# Fitting a minibinder to ribulose-phosphate 3-epimerase

How can a small protein grip a surface where acidic and basic side chains lie among aromatic rings and exposed backbone? Covering nonpolar atoms is generally favorable, but polar groups that lose their water need new partners. This site on bacterial ribulose-phosphate 3-epimerase poses that problem for a helical, 69-residue minibinder. Every structure and outcome here is computed, and none is measured.

Target sequence: MYVAPSLLSANFLNLEKDIKEIHEAGADLLHIDVMDGYFVPNFTFGPCVLENICKISPIPLDVHLMVNDVSKFVEFFKPLKPKFISFHVEIEKHPIRICEDLKKNGIHPAIVLNPHTPVSNIEHLLEFVDMVLLMSVNPGFGGQKFLPLVYQKIRTLREMIDKKNLKVFIEVDGGINGLNAPDLDEAGADILVAGNYIFSSQDYKTAINSLKCEF

Starting binder: MSLLEQARRYLTPAHIAQLEAAQRSPDVYPRITRRQALRMIRKAGRELEAAGRPGEIEAAVARVLRLLQ

Predicted complex (target, then binder):
Amino acid sequence: MYVAPSLLSANFLNLEKDIKEIHEAGADLLHIDVMDGYFVPNFTFGPCVLENICKISPIPLDVHLMVNDVSKFVEFFKPLKPKFISFHVEIEKHPIRICEDLKKNGIHPAIVLNPHTPVSNIEHLLEFVDMVLLMSVNPGFGGQKFLPLVYQKIRTLREMIDKKNLKVFIEVDGGINGLNAPDLDEAGADILVAGNYIFSSQDYKTAINSLKCEF
Amino acid sequence: MSLLEQARRYLTPAHIAQLEAAQRSPDVYPRITRRQALRMIRKAGRELEAAGRPGEIEAAVARVLRLLQ
């Protein structure tokens, strides 16, 4: 299992220290929640912040766009060459075009589903993406309770991916901890996003290792 | 049953040692992960058994494990 700590839960007064510490603790991705105040009732990281994070981060960036204008925000972050850019299918009318543009720019395209959105809605997108992010909470705020409905979504999506012989990661974000990580692993997740579980812990390495479900 | 347990019936002790010795790629999107390899092995093993071709499983597993190198 890959682990992607959510920087939203880090100490914003010392991001470099927190990024270094989660890297040493074995983080695989740095999850960046970009919120525009319109798609969600919160506002977070702009391109000037991410430019500085890119300069110091030893961890590849996993950019999650929670924004109404996907095309505009893709243009903001595309020059930074993050590892992944994910965007919500509930808002983007031309997801295939966005995915093709990202791939041409050396960025792994990904799509995001809110809890209520069925995985059948993305059946014809799977061949155009490298990752699907399944939200296990409503986007926009930390500290929400994990929604167990995501387990069946993971299983259904895993079956769809495997039947088509596609290379697509399943990422899960929202209310993840050491208690639900084994069940997410069994259901077929590849990447777990966790914020407060990691950054509020006394030992980042122990928290991250509890999510890895290693072989 | 875990993914490893489901795939284990198609693996020799040598295959298991090769999986355990495989180093994680520094690339988060590698050609193949150990988890992806186990899924491919499970699928190939099930398909070859259903086709009455279990003698081909070892060669199919060897092809998948070369992707981890």
């Amino acid at each position: 299992m890959y682990v992607a700590p959510s920087l939203l839960s880090a100490n914003f007064l010392n991001l470099e220290k927190d990024i270094k510490e989660i890297h040493e603790a074995g983080a695989d991705l740095l999850h960046i929640d970009v919120m525009d105040g319109y798609f969600v009732p919160n506002f977070t990281f702009g391109p000037c912040v991410l430019e500085n994070i890119c300069k110091i981060s030893p961890i590849p960036l996993d950019v999650h766009l929670m924004v109404n204008d996907v095309s505009k925000f893709v243009e903001f972050f595309k020059p930074l060459k993050p590892k992944f850019i994910s965007f919500h299918v509930e808002i983007e009318k031309h997801p295939i075009r966005i995915c093709e543009d990202l791939k041409k720019n050396g960025i792994h395209p990904a799509i995001v589903l809110n809890p209520h959105t069925p995985v059948s809605n993305i059946e014809h997108l799977l061949e155009f993406v490298d990752m699907v992010l399944l939200m296990s909470v409503n986007p926009g705020f930390g500290g929400q309770k994990f929604l167990p409905l995501v387990y069946q979504k993971i299983r259904t999506l895993r079956e769809m991916i495997d039947k088509k012989n596609l290379k697509v990661f399943i990422e899960v974000d929202g209310g993840i901890n050491g208690l639900n990580a084994p069940d997410l692993d069994e259901a077929g997740a590849d990447i777990l996003v966790a914020g407060n579980y990691i950054f509020s812990s006394q030992d980042y390495k122990t928290a991250i290792n509890s999510l890895k479900c290693e072989f | 049953m875990s993914l490893l347990e489901q795939a284990r019936r198609y693996l020799t002790p040598a295959h298991i040692a090769q999986l355990e010795a495989a180093q994680r790629s520094p690339d988060v999107y590698p050609r193949i992960t150990r988890r992806q390899a186990l899924r491919m092995i499970r699928k190939a093993g099930r398909e070859l058994e259903a086709a009455g071709r279990p003698g081909e499983i070892e060669a199919a597993v060897a092809r998948v494990l070369r992707l981890l190198q």

Each variant carries one substitution in the binder and is compared with the reference, the best design so far.

## 1. Methionine 40 to arginine

Problem: Does changing methionine 40 to arginine, in helix 3, help or hurt?

Solution: It hurts predicted binding greatly. Met40 has no steady target contact, yet with arginine the binder cannot be placed reliably. The contacts do not explain why. The starting design remains the reference.

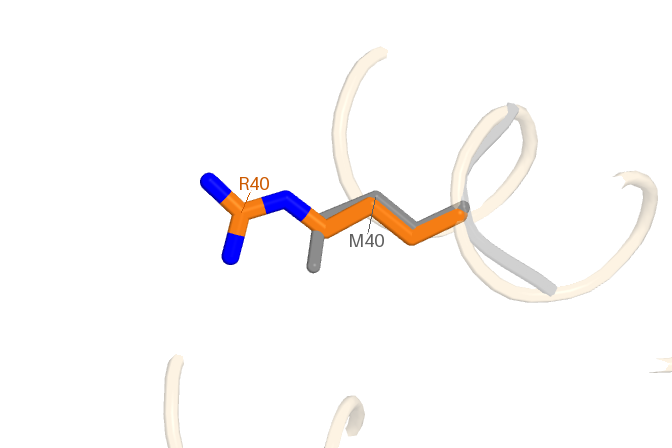
Methionine 40 (gray) to arginine (orange), overlaid on the earlier pose, with no target residue (blue in close-ups) near enough to draw. Each close-up shows one of several predicted models, with close polar atoms joined by dashes; the text follows the consensus of the predictions, so the two can differ.

## 2. Arginine 35 to histidine

Problem: Does changing arginine 35 to histidine, in helix 3, disrupt association with the target?

Solution: Yes, predicted association is severely disrupted. Arg35 forms a salt bridge with target Asp185 and hydrogen bonds to the backbone of Asp185 and Ala189. Histidine, shorter and mostly neutral, probably cannot reach as far, and no dependable binding pose emerges. Arginine stays.

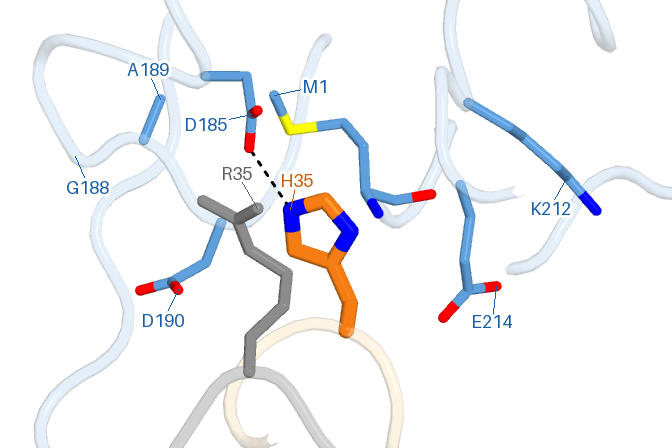
Arginine 35 to histidine, with target residues including Asp185, Ala189 and Asp190.

## 3. Leucine 67 to phenylalanine

Problem: Is it true that changing leucine 67 to phenylalanine, in helix 4, leaves binding unaffected?

Solution: No, binding is predicted to drop. Leu67 makes no lasting target contact in this pose, and the variant's placement is uncertain. No lost contact at this position accounts for the drop, and the substitution is set aside.

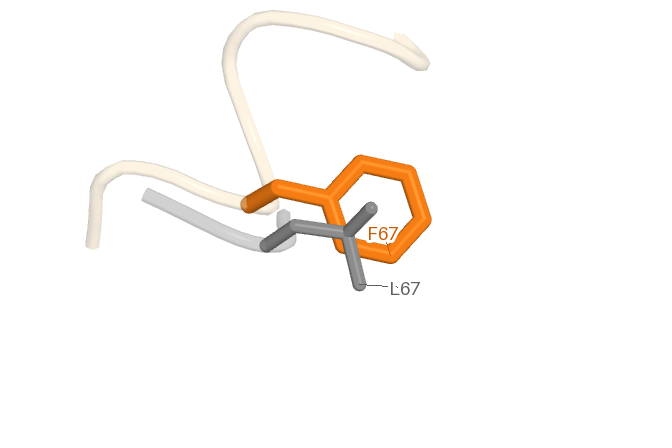
Leucine 67 to phenylalanine, with no target residue close enough to show.

## 4. Glutamate 47 to arginine

Problem: Would changing glutamate 47 to arginine, in helix 3, make the binder better?

Solution: Probably not; it looks far worse in the prediction. Glu47 has no regular partner on the target, and the variant finds no convincing pose. Reversing the charge might disturb the binder's own electrostatics, but the contacts offer no explanation. Glutamate stays.

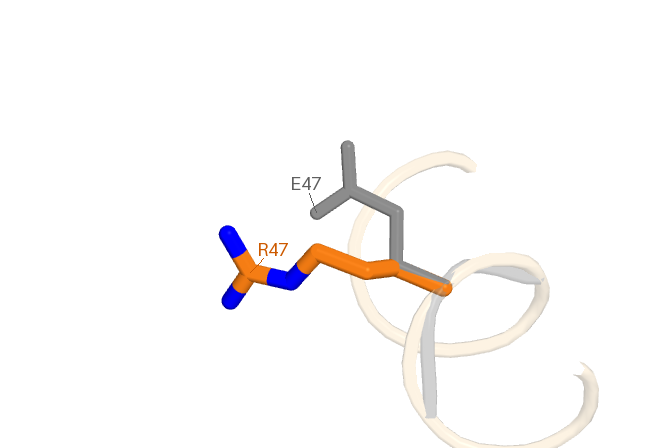
Glutamate 47 to arginine, overlaid on the earlier pose, with no target residue within drawing range.

## 5. Glutamine 36 to leucine

Problem: What is the expected binding outcome of changing glutamine 36 to leucine, in helix 3?

Solution: Probably much improved binding, and this variant becomes the reference. Gln36 only grazes target Lys167 and Phe169, whereas leucine packs against both. An aromatic ring and the hydrocarbon stem of a lysine plausibly suit a nonpolar neighbor better than an amide.

The pose also shifts. Binder Arg31 and Ile32 now rest against target Tyr2, with Arg31 adding a backbone hydrogen bond to it, while binder Leu4, Leu19 and Glu20 leave target Phe215. The gain may therefore reflect the whole rearrangement.

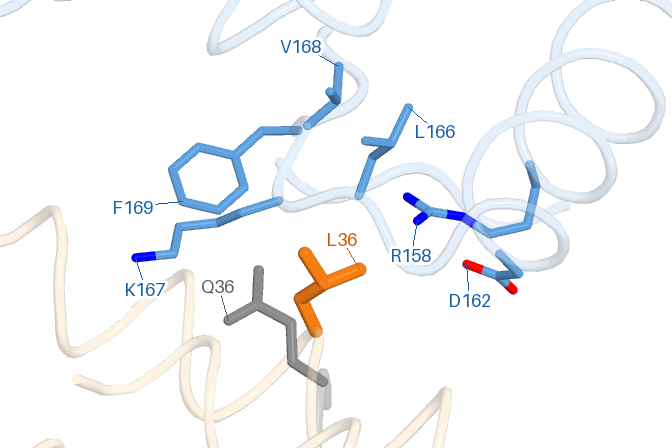
Glutamine 36 to leucine, with target residues including Lys167, Val168 and Phe169.

## 6. Arginine 39 to phenylalanine

Problem: Does changing arginine 39 to phenylalanine, in helix 3, help or hurt?

Solution: It hurts badly, according to the prediction. Arg39 lies near the like charge of target Arg158 but forms a salt bridge with target Asp190. Phenylalanine removes the charge and leaves no trustworthy pose, suggesting that polar pairing outweighs any repulsion here. Arginine is retained.

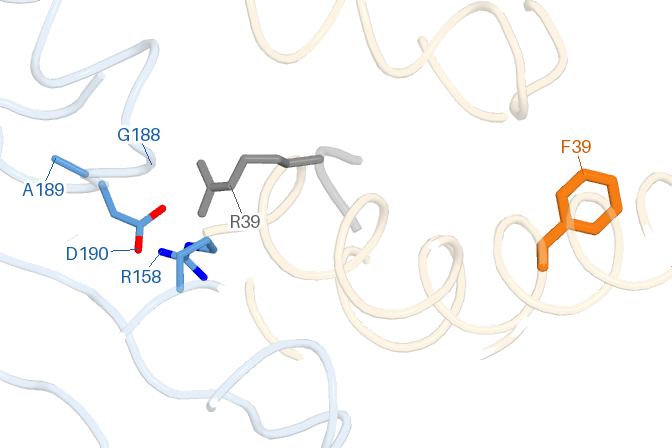
Arginine 39 to phenylalanine, overlaid on the earlier pose beside target Arg158, Gly188, Ala189 and Asp190.

## 7. Arginine 35 to tyrosine

Problem: Does changing arginine 35 to tyrosine disrupt association?

Solution: Yes, modelled association weakens, so the reference stands. Arg35 now packs against target Met1 and Tyr2, pairs with Asp185 and Asp190, and hydrogen bonds to the Ala189 backbone. Tyrosine keeps the packing and hydrogen bonds to Asp185 and the Met1 backbone, but forms no salt bridges.

Elsewhere, binder Val28 gains contact with target Pro60 and Lys83, and binder Leu67 loses target Leu166. The rigid ring may nudge the binder into a poorer fit.

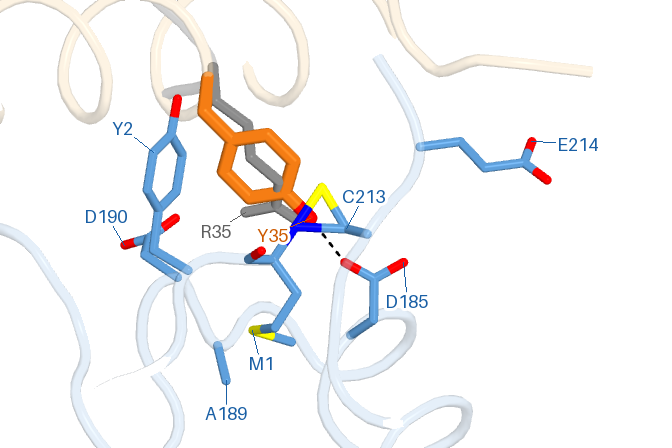
Arginine 35 to tyrosine, with target residues including Met1, Tyr2, Asp185 and Asp190.

## 8. Leucine 67 to phenylalanine

Problem: With Leu36 in the binder, is it true that changing leucine 67 to phenylalanine leaves binding unaffected?

Solution: No, predicted binding rises, and this variant becomes the reference. In the current pose, Leu67 lies against target Leu166 and Lys167, and its backbone hydrogen bonds to Lys167. Phenylalanine preserves these contacts and also reaches target Asn165, although binder Arg63 loses its backbone hydrogen bond to that residue.

The same substitution fares worse in variant 3. The larger ring apparently pays only once it has a target loop to cover.

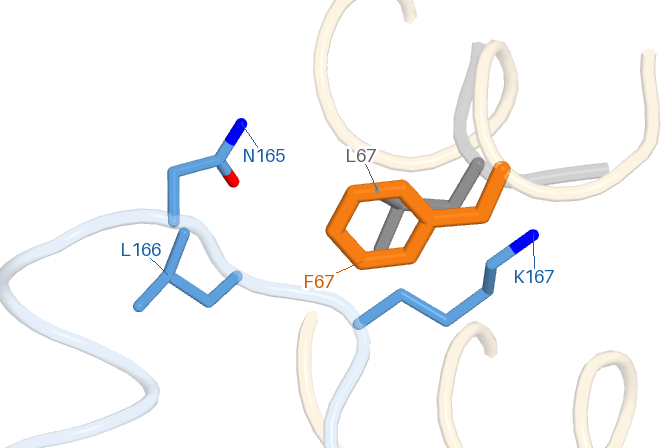
Leucine 67 to phenylalanine, beside target Asn165, Leu166 and Lys167.

## 9. Isoleucine 32 to tyrosine

Problem: Would changing isoleucine 32 to tyrosine, in helix 3, make the binder better?

Solution: Probably not; the computed result is far worse. Ile32 nestles against target Tyr2, Phe169 and Ile191, while the variant has no reliable placement. This largely nonpolar patch may lack room for a bigger ring or a partner for its hydroxyl. Isoleucine stays.

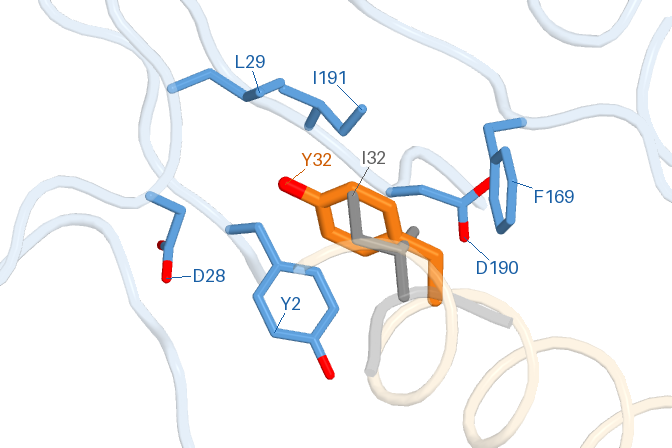
Isoleucine 32 to tyrosine, with target residues including Tyr2, Phe169 and Ile191.

## 10. Valine 28 to proline

Problem: What is the expected binding outcome of changing valine 28 to proline, at the start of helix 3?

Solution: Probably unchanged binding. Valine touches target Asp28 and Leu29; proline touches target Pro60 instead, and binder Arg31 gains a salt bridge with target Asp28. These exchanges may balance, and a helix's first turn often tolerates proline. The reference keeps valine.

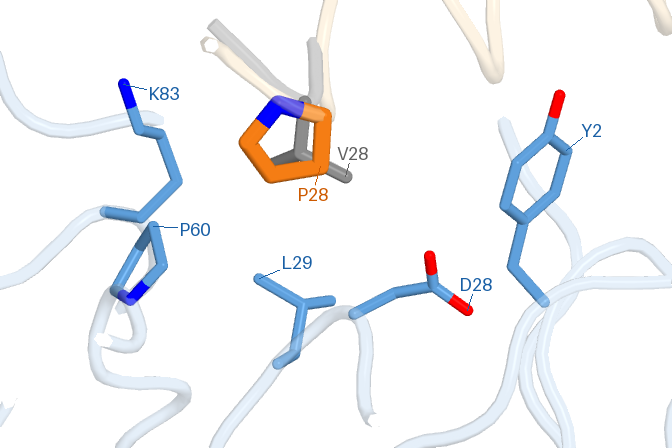
Valine 28 to proline, with target residues including Asp28, Leu29 and Pro60.

## 11. Phenylalanine 67 to arginine

Problem: Does changing phenylalanine 67 to arginine help or hurt?

Solution: It hurts computed binding sharply. Phe67 covers target Asn165, Leu166 and Lys167, but arginine holds no steady contact, perhaps because it prefers water to a loop bearing a like charge.

Helix 3 is affected too. Binder Thr33 trades packing on target Phe169 for a hydrogen bond to Lys167, binder Arg39 loses its bond to the target's Ala189 backbone, and binder Met40 leaves target Asp162. Phenylalanine stays.

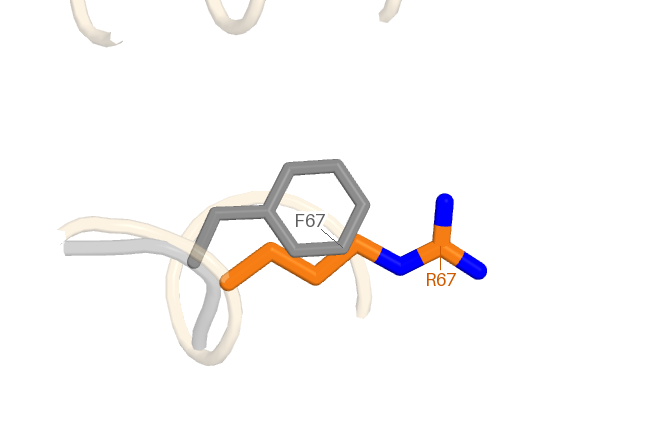
Phenylalanine 67 to arginine, with the old binder overlaid on the new pose and no target residue near enough to draw.

## 12. Phenylalanine 67 to glutamate

Problem: Does changing phenylalanine 67 to glutamate disrupt association?

Solution: Yes, severe disruption is predicted. Glutamate could in principle pair with target Lys167, yet replacing the ring that covers this loop leaves no credible pose. Since both charges fare poorly, nonpolar packing is probably what matters here. The reference is unchanged.

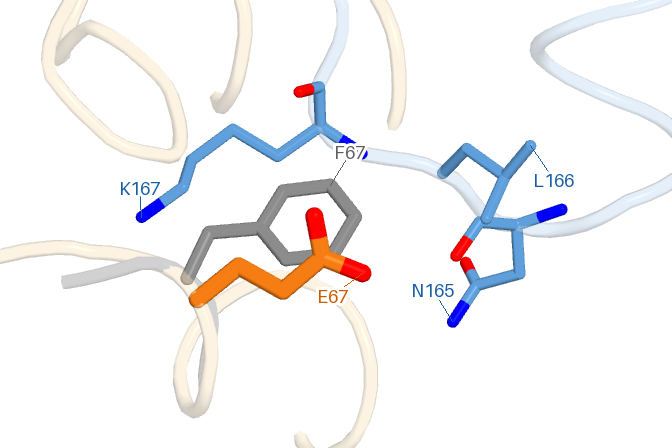
Phenylalanine 67 to glutamate, overlaid on the earlier pose beside target Asn165, Leu166 and Lys167.

## 13. Arginine 35 to methionine

Problem: Is it true that changing arginine 35 to methionine leaves binding unaffected?

Solution: Yes, predicted binding is essentially unaffected. Methionine gives up arginine's salt bridges and its hydrogen bond to target Ala189, but packs against target Met1, Tyr2 and Asp190. Binder Val28 gains target Tyr2, binder Arg39 parts from target Arg158 and Gly188, and binder Met40 loses target Asp162.

Set beside histidine and tyrosine, this suggests that a long, flexible chain matters more here than charge. Without a clear gain, arginine remains.

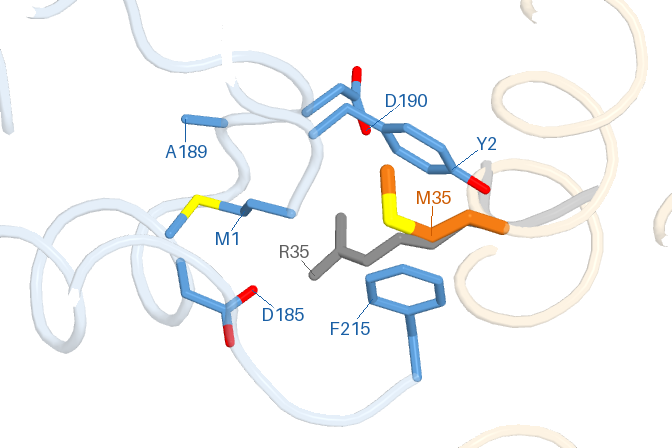
Arginine 35 to methionine, with target residues including Met1, Tyr2, Asp185 and Asp190.

## 14. Methionine 40 to glutamate

Problem: Would changing methionine 40 to glutamate make the binder better?

Solution: Probably not; modelled binding looks unchanged. Met40 now leans on target Asp162 and Asn165, whereas glutamate puts a like charge near Asp162. Binder Arg35 also loses its links to target Ala189 and Asp190, and binder Leu36 loses target Lys167. The contacts do not explain why this costs so little. Methionine stays.

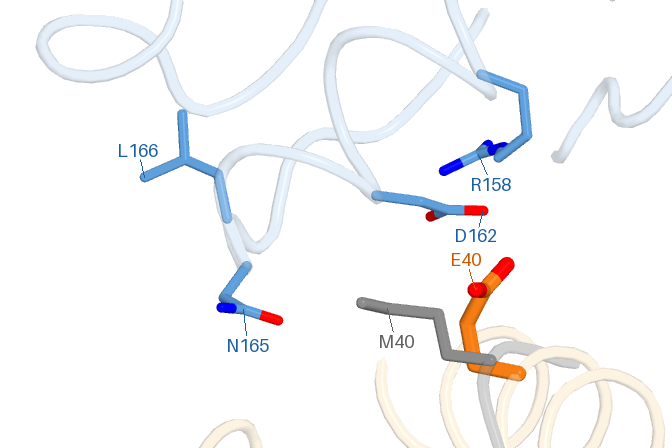
Methionine 40 to glutamate, beside target Arg158, Asp162, Asn165 and Leu166.

## 15. Valine 28 to isoleucine

Problem: What is the expected binding outcome of changing valine 28 to isoleucine?

Solution: Probably unchanged binding. Isoleucine keeps valine's contact with target Asp28, loses Leu29, and reaches Tyr2, Pro60 and Lys83. Touching more residues need not mean a better fit, and, as with proline, the position appears tolerant. Valine is retained.

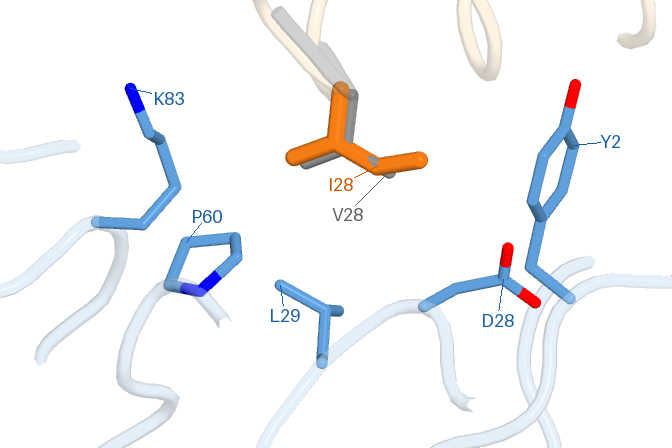
Valine 28 to isoleucine, beside target Tyr2, Asp28, Leu29, Pro60 and Lys83.

## 16. Arginine 39 to lysine

Problem: Does changing arginine 39 to lysine help or hurt?

Solution: Neither, in the prediction. Arg39 sits near target Arg158, touches Gly188 and hydrogen bonds to the Ala189 backbone. Lysine keeps that bond and engages target Asp185 through a salt bridge and a hydrogen bond to its backbone.

Meanwhile, binder Arg35 loses its links to target Ala189 and Asp190, and binder Leu36 loses target Lys167. Unlike phenylalanine, either positive hydrogen-bond donor seems to serve. The reference keeps arginine.

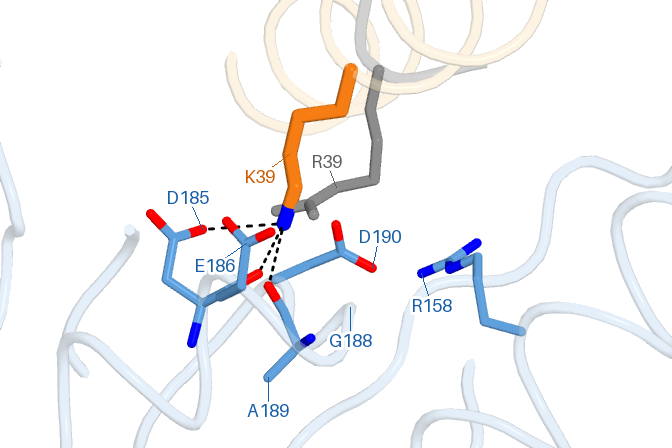
Arginine 39 to lysine, with target residues including Arg158, Asp185, Ala189 and Asp190.

## 17. Arginine 31 to serine

Problem: Does changing arginine 31 to serine, in helix 3, disrupt association?

Solution: Yes, association is predicted to weaken. Serine retains arginine's packing and backbone hydrogen bond with target Tyr2 and adds a side-chain hydrogen bond to it, while binder Val28 also gains contact with Tyr2. These contacts do not account for the decline, though arginine's length or charge may contribute. Arginine stays.

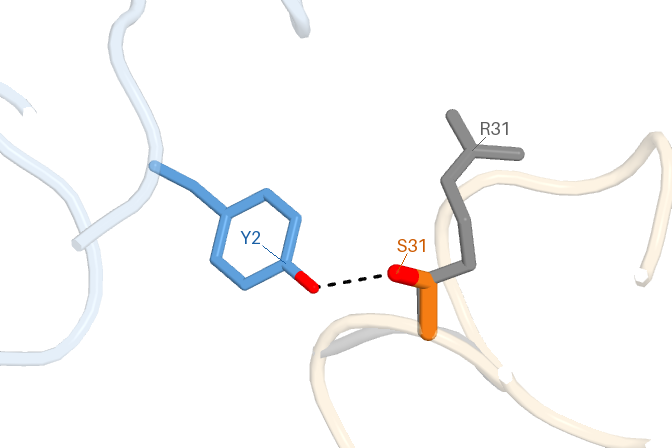
Arginine 31 to serine, beside target Tyr2.

## What the target wants from a binder

The best design is variant 8, which combines glutamine 36 to leucine with leucine 67 to phenylalanine. It is predicted to be far better than the start, and its interface is modelled with confidence.

Final binder: MSLLEQARRYLTPAHIAQLEAAQRSPDVYPRITRRLALRMIRKAGRELEAAGRPGEIEAAVARVLRFLQ

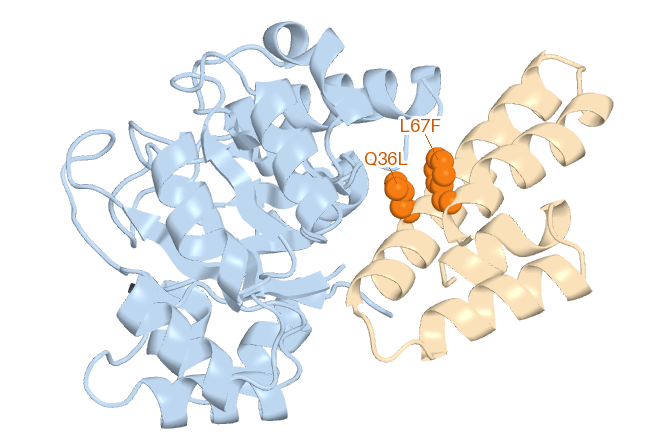
The final complex, with the target pale blue, the binder pale orange, and the substituted Leu36 and Phe67 side chains as orange spheres.

The predictions favor a nonpolar center on helix 3. Binder Tyr29, Ile32, Thr33 and Leu36 gather around target Phe169, with target Tyr2 and Lys167 alongside. Leucine is preferred to glutamine at binder position 36, and isoleucine to tyrosine at 32. In this pose, helix 4 adds a second grip, with phenylalanine the best residue tried at 67 against the target's Asn165 to Lys167 loop.

Around that center, the predictions favor a long, flexible side chain at binder position 35, a positive hydrogen-bond donor at 39, and arginine over serine at 31. Position 28 accepts valine, proline or isoleucine, and 40 accepts methionine or glutamate.

They argue against aromatic rings at 35 and 39, against either charge at 67 and, at least in the starting design, against arginine at 40 or 47.